# A minibinder for bacterial DNA primase: design review

Target, bacterial DNA primase (possibly a single domain of it): MVKPALQAAAFVERLPRRPYCTDDPAHGLHIRPQATALAYRHVQHNPPPHVSCIVFDVDRKPYEQRREGYQEWRDRDLPAPHWIAINPENGNYHLGYLLAAPVARTNAARLKPLRYLAAIEHVLAKKLGADMGYVGLITKNPVHRDWWTIWHNHEPYSLDYLAEFCPDADLAAYRGSPQKTEKIVR

Starting design, a 70-residue minibinder: SKEEDLKELKEYGELFPKVVDLSEHLGGKFIENPNANEENVRAFVAYMARAFKDYFEALGEFLERVKRKQ

This is the structural model for those sequences.
Amino acid sequence: MVKPALQAAAFVERLPRRPYCTDDPAHGLHIRPQATALAYRHVQHNPPPHVSCIVFDVDRKPYEQRREGYQEWRDRDLPAPHWIAINPENGNYHLGYLLAAPVARTNAARLKPLRYLAAIEHVLAKKLGADMGYVGLITKNPVHRDWWTIWHNHEPYSLDYLAEFCPDADLAAYRGSPQKTEKIVR
Amino acid sequence: SKEEDLKELKEYGELFPKVVDLSEHLGGKFIENPNANEENVRAFVAYMARAFKDYFEALGEFLERVKRKQ
Repeated sequence: MVKPALQAAAFVERLPRRPYCTDDPAHGLHIRPQATALAYRHVQHNPPPHVSCIVFDVDRKPYEQRREGYQEWRDRDLPAPHWIAINPENGNYHLGYLLAAPVARTNAARLKPLRYLAAIEHVLAKKLGADMGYVGLITKNPVHRDWWTIWHNHEPYSLDYLAEFCPDADLAAYRGSPQKTEKIVR
Repeated sequence: SKEEDLKELKEYGELFPKVVDLSEHLGGKFIENPNANEENVRAFVAYMARAFKDYFEALGEFLERVKRKQ
């Protein structure tokens, strides 16, 4: 993997072979080979058959404009993200969390693990104050020069570890439907 | 149609400088990293070589497709 991508290597190796990518989502999406797709500001981060990372979309200016900014995950009792991709023009950002084991989402996939992931994702997004309408097809490409990207170099997280940051009652109360591949790809 | 083909060709023309910019950006991050070693150099070179190879292969396939329609 690329040396500047040592911090990003785990992200890059998890990308689809031919991800959707675009500089401007309002003007449509391209499909490019992985290495070429990384030249775009936005990229599809999860392959259709499984979830390899979860991303939260936060629409807010940093409350601190100092060297310790972008600490909302800590203040809201979330684990350290593997990356934070920040738009320097408006302060909006994406938080990325790499999963230690991908969660299958094909029609044949077991529903229980996918439901568990969806509950964790929902609870953490709510704790963070993330955009609950973010569908997660594409993310700010954390290796693109237009973003201020903060990397936290640590091992990918298990679902059980992420769940430790979710109140049990909130996980038990989750009633959403997990999204399977056929709904995303078509 | 010719209009759609010319638009797609323009998109490839716009893409090439983005791949160049990616190489410069990643190269810069590489230089700034004091922990970079020879294995990291080889990985960076291999990745950028793949990115350019993928670009030219995609462009070539597109042009061949266009010629087959004529």

The site combines a helical stretch of the target, including Q34, A35, T36, L38 and A39, with loops that supply P33, Y40, V143 and the charged R18, D23, R32 and R145. Residues near the target's N-terminus also contribute.

The binder meets this surface with two helices. On helix 1, L15 and L22 make nonpolar contacts, K18 pairs with target D23, and D21, E24 and H25 gather around target R145. On helix 2, Y47, R50 and A51 cover target A35, and D54 lies against target P33.

All structures here are computational predictions, and all outcomes are calculated from their interfaces rather than measured. Each step mutates the working design, the best variant so far, and is compared with it.

## Step 1: L22W+D54I

L22W+D54I makes predicted binding much weaker. Beforehand, the binder's L22 rests on target L38 and A39, and its D54 on target P33; afterwards, the model cannot place the binder reliably. Tryptophan may be too large for the leucine's space, although its effect cannot be separated from that of replacing the aspartate. The starting design stays.

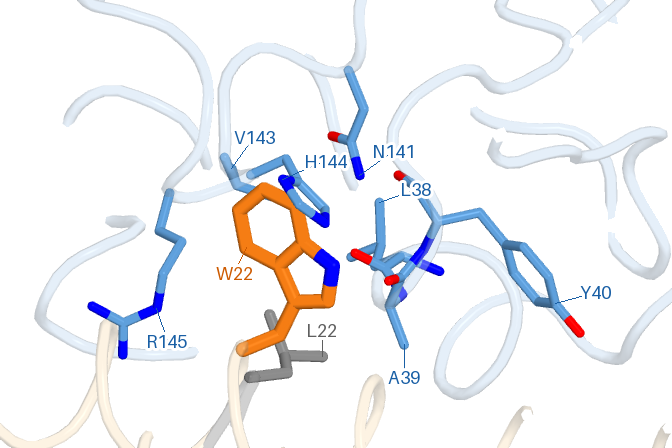
L22W laid onto the earlier design's pose near target L38, A39 and V143, with the old side chain gray, the new one orange and target residues blue. The close-ups each come from a single predicted structure, whose polar contacts are dashed; the description keeps to bonds found in a majority of the models.

## Step 2: E24D

With E24D, the design is less likely to bind, by the model. E24 on helix 1 forms a salt bridge with target R145, and the variant has no dependable pose. Aspartate keeps the charge but is one methylene shorter, so it may reach the arginine less easily. The glutamate is retained.

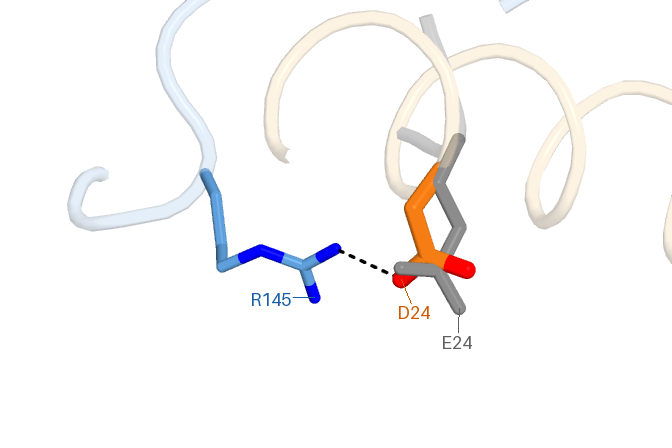
E24D beside target R145.

## Step 3: L22F

L22F comes out behind in the prediction and is dropped. The leucine's contacts with target L38 and A39 give way to an uncertain placement of the binder. Phenylalanine is also hydrophobic, which suggests that the difficulty lies in the size or flat shape of its ring.

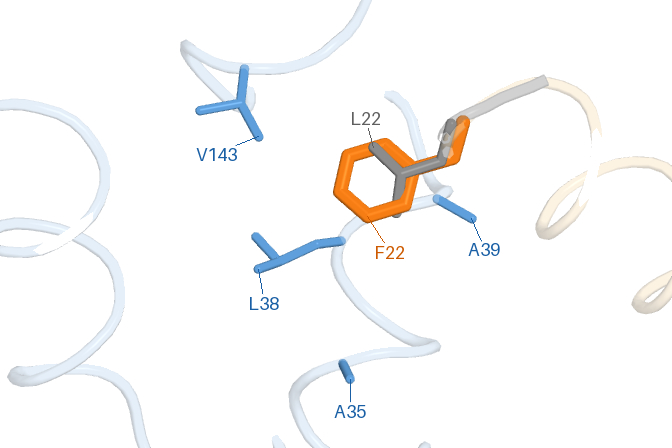
L22F with target A35, L38, A39 and V143.

## Step 4: Y55T

The Y55T variant is expected to be a stronger binder, and it becomes the working design. The tyrosine on helix 2 only grazes target T36, whereas threonine hydrogen-bonds to it. Elsewhere, binder Y47 gains a hydrogen bond to target Q34, while the backbone of binder A51 loses its bond to T36. A hydroxyl held close to the helix probably suits T36 better than one at the far end of a ring.

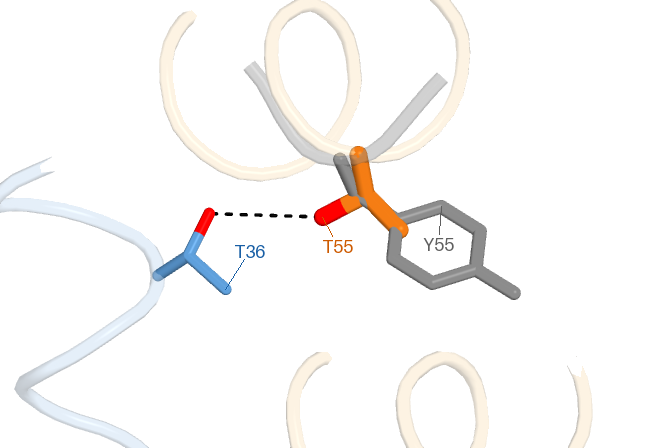
Y55T next to target T36.

## Step 5: H25R+N35D

H25R+N35D falls far behind in the prediction and is set aside. Binder H25 lies against target R145 and hydrogen-bonds to the backbone of target V143, while N35, in a binder loop, has no lasting contact. The variant's position on the target is unresolved. An arginine beside R145 could be repelled, though the new charge in the loop may also matter.

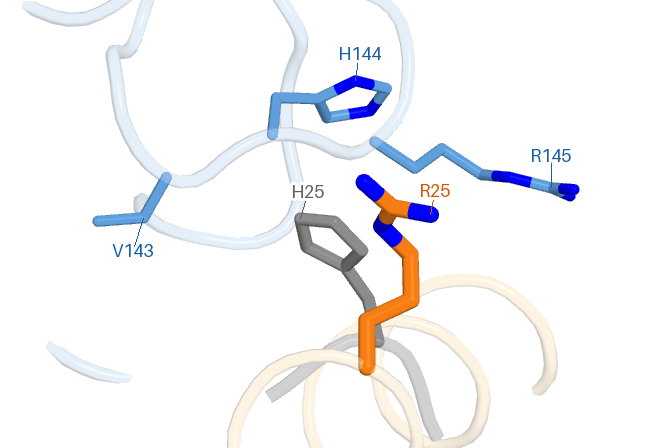
H25R with target V143, H144 and R145.

## Step 6: K18V+N33F

After K18V+N33F, the model finds the design much less likely to bind. Binder K18 makes a salt bridge with target D23 and leans on target Y40, and the binder's loop residue N33 just brushes target V2. No reliable complex emerges for the variant. Valine has neither lysine's charge nor its reach, a plausible cause that this pair does not isolate. Neither mutation is kept.

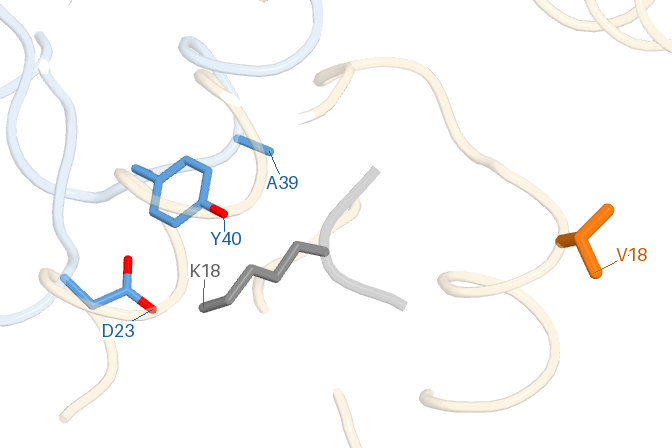
K18V overlaid on the earlier design's pose, with target D23, A39 and Y40.

## Step 7: L22F

L22F, now on the design carrying T55, again gives weaker predicted binding. This time the contacts can be read: phenylalanine keeps the leucine's partners, target L38 and A39, and also reaches target V143. Touching more of the target need not mean fitting it better, and the ring may sit awkwardly where a branched side chain is comfortable. Leucine stays.

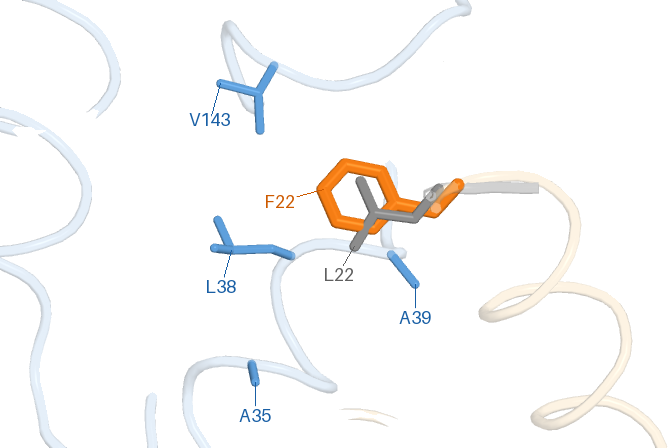
L22F among target A35, L38, A39 and V143.

## Step 8: D21E+D54S

D21E+D54S is expected to give a much weaker binder and is not carried forward. In the working design, D21 lies along target R145 in a salt bridge, and D54 contacts target P33. The variant cannot be positioned with confidence. A longer acid could misalign the salt bridge, and serine offers the proline less surface; either or both may be responsible.

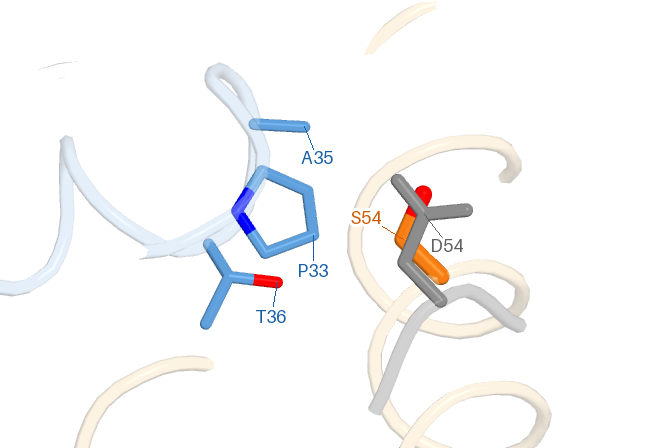
D54S with target P33, A35 and T36.

## Step 9: N40D+A58D

N40D+A58D comes out ahead in the prediction, and both mutations join the working design. On helix 2, position 40 goes from a faint contact with target V2 to resting against target L6. Position 58, previously without a stable partner, now forms a salt bridge with target R18 and meets target P33.

Other contacts shift too. Binder F30 reaches target A5, and binder A51 recovers its backbone bond to target T36. Meanwhile, binder E24 loses its salt bridge with target R145, and binder H25 its bond to target V143. The new charge pair with R18 is an appealing explanation for the gain, but the two mutations are tested together.

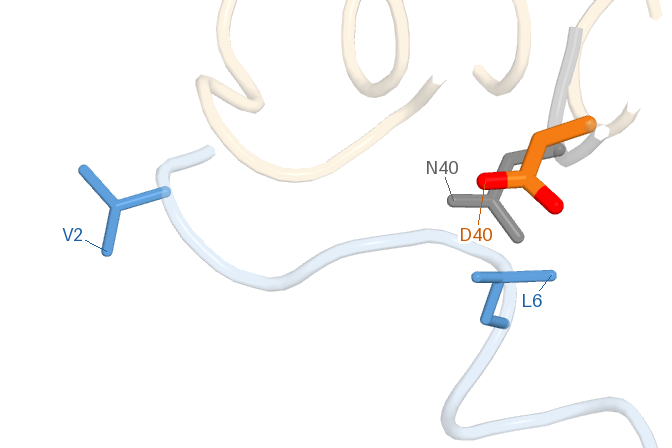
N40D near target V2 and L6.

## Step 10: F30L+Y47L

With F30L+Y47L, predicted binding is much stronger, and this variant becomes the working design. F30 on helix 1 touches target A5, while L30 has no persistent contact. Y47 on helix 2 spans target V12, A35 and L38 and hydrogen-bonds to Q34; L47 keeps only L38. Binder R50 settles against target A35, and binder D40 leaves target L6.

The contacts, mostly losses, do not explain so large a gain. Smaller side chains may let the helices seat more comfortably, but neither leucine can be credited alone.

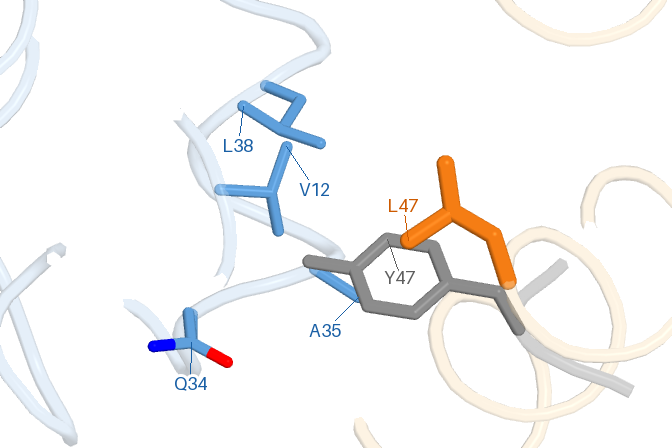
Y47L with target V12, Q34, A35 and L38.

## Step 11: L26Y+D58E

L26Y+D58E leaves the design far less likely to bind, by the model, and is discarded. L26 on helix 1 hardly reaches target V143, whereas tyrosine presses against both V143 and target L6. Binder E58 preserves the aspartate's salt bridge with target R18 and its contact with P33. Crowding by the tyrosine is therefore one suspect, although the longer acid might keep its contacts only under strain.

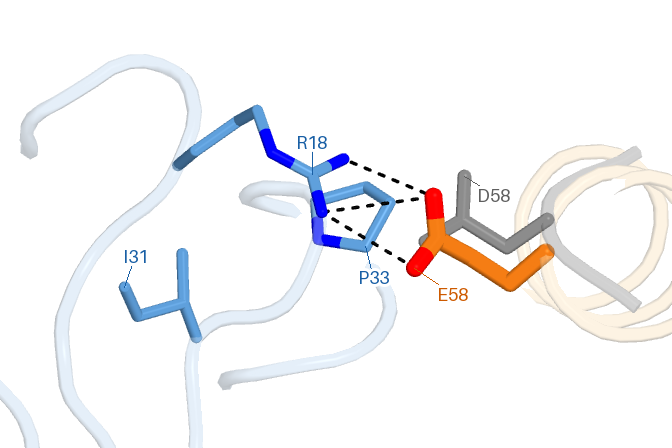
D58E with target R18, I31 and P33.

## Step 12: E24L+D58A

The E24L+D58A variant is expected to be a weaker binder, so the working design stands. Binder position 24 is only marginally in touch with target R145, as either glutamate or leucine. Alanine at 58 still meets target P33 but cannot form the salt bridge with R18. That loss is the clearest change and the likelier cause, with E24L not ruled out.

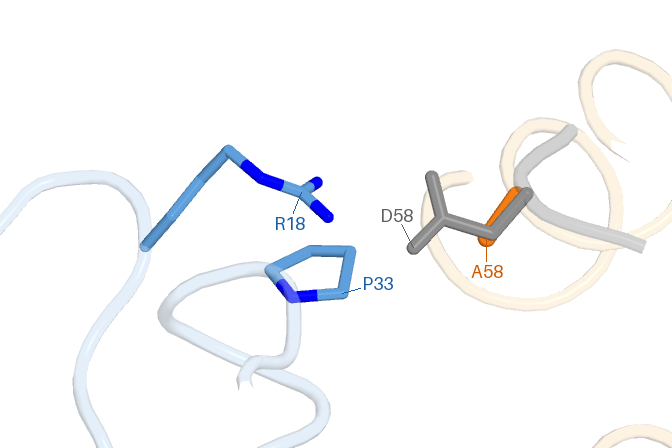
D58A beside target R18 and P33.

## Step 13: E11N

E11N leaves predicted binding essentially unchanged and is not adopted. The glutamate on helix 1 skims target H30 and R32, and asparagine sits more firmly on H30. Binder E8 gains a salt bridge with R32, binder Y12 moves against the same arginine, and binder L26 reaches target A8, while binder L22 loses target A39. These rearrangements appear to bring no net benefit.

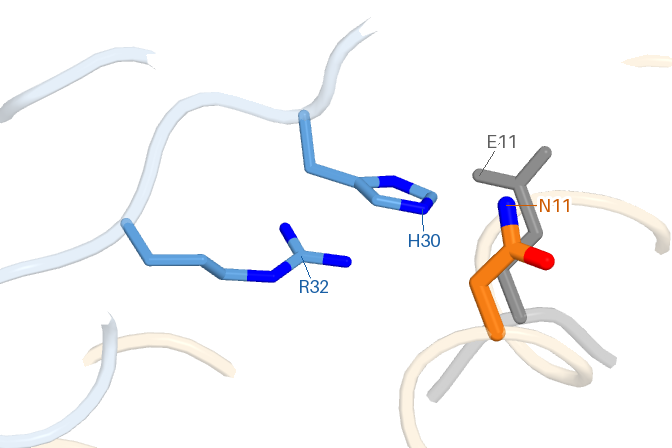
E11N with target H30 and R32.

## Step 14: E11V+A51M

The prediction puts E11V+A51M far behind the working design, which is retained. Valine at 11 stays as loosely associated with target H30 and R32 as glutamate. Methionine at 51 keeps the contact with target A35 but loses the backbone hydrogen bond to T36. Binder T55 picks up packing and a backbone bond with T36, and binder D58 a salt bridge with R32, while binder K18 slips off target Y40. This pattern suggests that a long side chain at 51 displaces the binder, though E11V may share the cost.

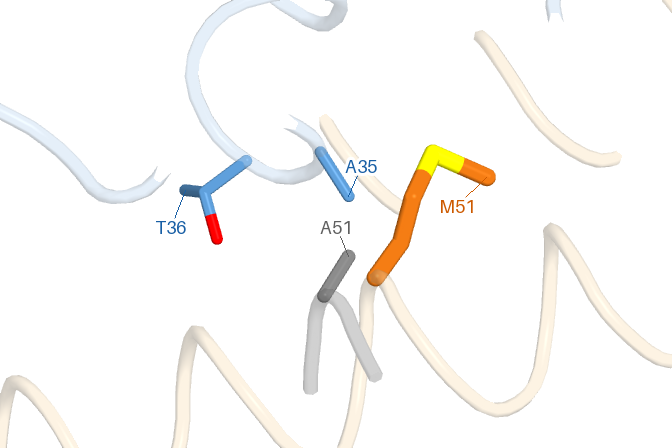
A51M against target A35 and T36.

## Step 15: Y12A+K18Y

For Y12A+K18Y, predicted binding is far weaker, and both mutations are dropped. Binder Y12 has only a glancing contact with target R32, while binder K18 engages target D23 and Y40. The variant yields no trustworthy pose. Tyrosine cannot replace lysine in a salt bridge, and removing the ring at 12 might also disturb the binder's own packing.

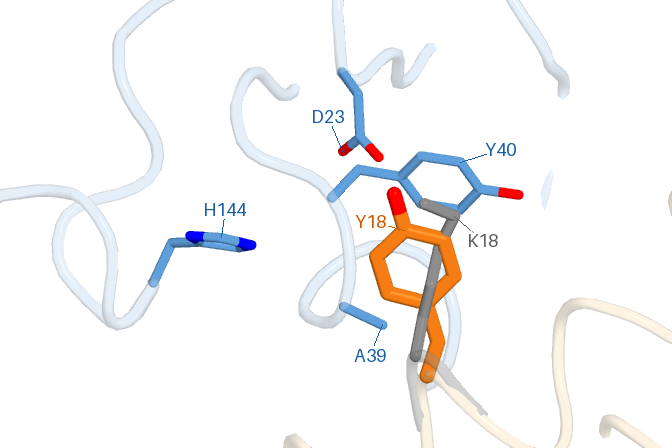
K18Y placed on the earlier design's pose, with target D23, A39, Y40 and H144.

## Step 16: K18D+L26E

K18D+L26E is much less likely to bind, according to the model, and is rejected. With no settled pose, the explanation rests on the old contacts. Aspartate at binder position 18 would face target D23 with a like charge, and glutamate at 26 would put an acid near the nonpolar target V143, which leucine lightly touches. Both changes could be costly.

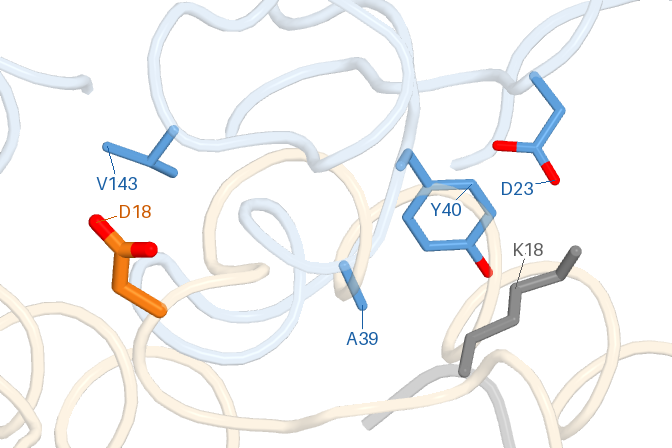
K18D superimposed on the earlier design's pose, with target D23, A39, Y40 and V143.

## Step 17: Y12G+A51G

Y12G+A51G is expected to make a far weaker binder, leaving the working design unchanged. Binder Y12 sits at the fringe of target R32, and binder A51 fits against target A35 while its backbone bonds to T36. The model finds no convincing arrangement for the variant. Glycine removes the methyl group at 51 and tends to destabilize helices, so both packing and folding may suffer.

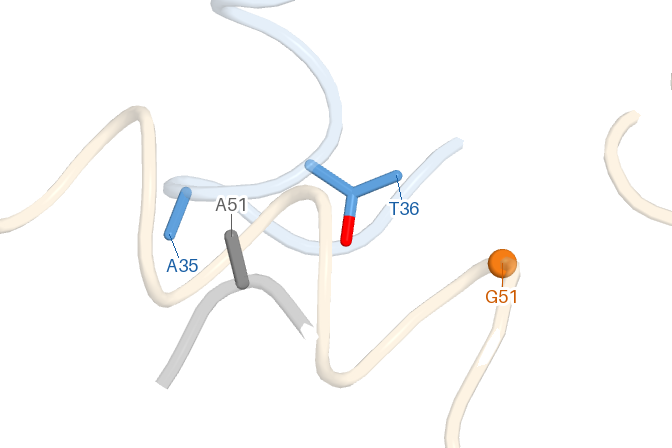
A51G laid onto the earlier design's pose, beside target A35 and T36.

## Step 18: T55Q+D58M

T55Q+D58M comes out behind in the prediction and is not kept. Glutamine at 55 maintains the hydrogen bond to target T36. Methionine at 58 still covers target P33 but gives up the salt bridge with R18. Around T36, binder D54 gains a hydrogen bond, while binder L15 loses its contact and binder A51 its backbone bond. As in step 12, the missing acid at 58 may explain the result, though the shifts at T36 could contribute.

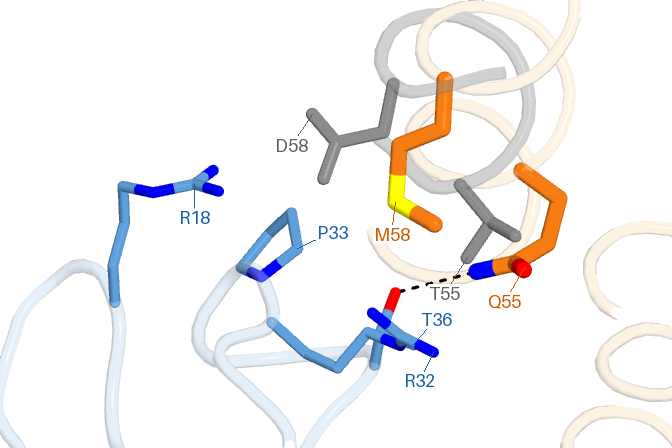
T55Q+D58M with target R18, R32, P33 and T36.

## The final design

The best variant overall is the one from step 10, which carries F30L+N40D+Y47L+Y55T+A58D. Its predicted binding is much stronger than that of the starting design, and its interface is modelled with confidence.

Final sequence: SKEEDLKELKEYGELFPKVVDLSEHLGGKLIENPNANEEDVRAFVALMARAFKDTFEDLGEFLERVKRKQ

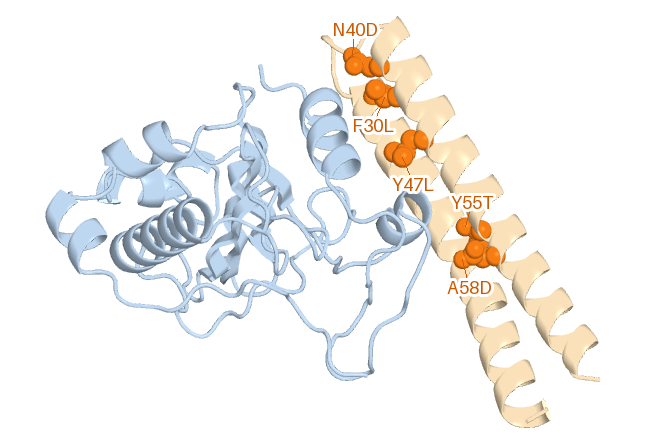
The whole final complex, with the target pale blue, the binder pale orange and the side chains that differ from the start as orange spheres.

## What this target wants from a binder

The predictions favor compact nonpolar side chains over the target's helical stretch. Binder L15 lies against target R32, T36 and Y40, binder L22 against target L38 and A39, and binder L47 against target L38. Binder A51 and R50 both cover target A35, with the alanine's backbone bonding to target T36 and the arginine to target Q34. At binder position 55, a short hydrogen-bonding threonine is preferred to tyrosine.

Around this center, the predictions favor complementary charges: lysine at binder position 18 for target D23, aspartate at 21 for target R145, and aspartate at 58 for target R18. Binder H25 on target R145 and binder D54 on target P33 complete the interface. These five positions change only in paired mutations, so their individual importance is inferred.

The clearest thing to avoid is an aromatic ring at binder position 22. Variants that replace K18, put methionine or glycine at 51, or put tyrosine or glutamate at 26 also fare much worse in the model, always alongside a second mutation. Added contacts alone are a poor guide on this surface, where the predictions favor modest side chains that fit and charges that meet their opposites.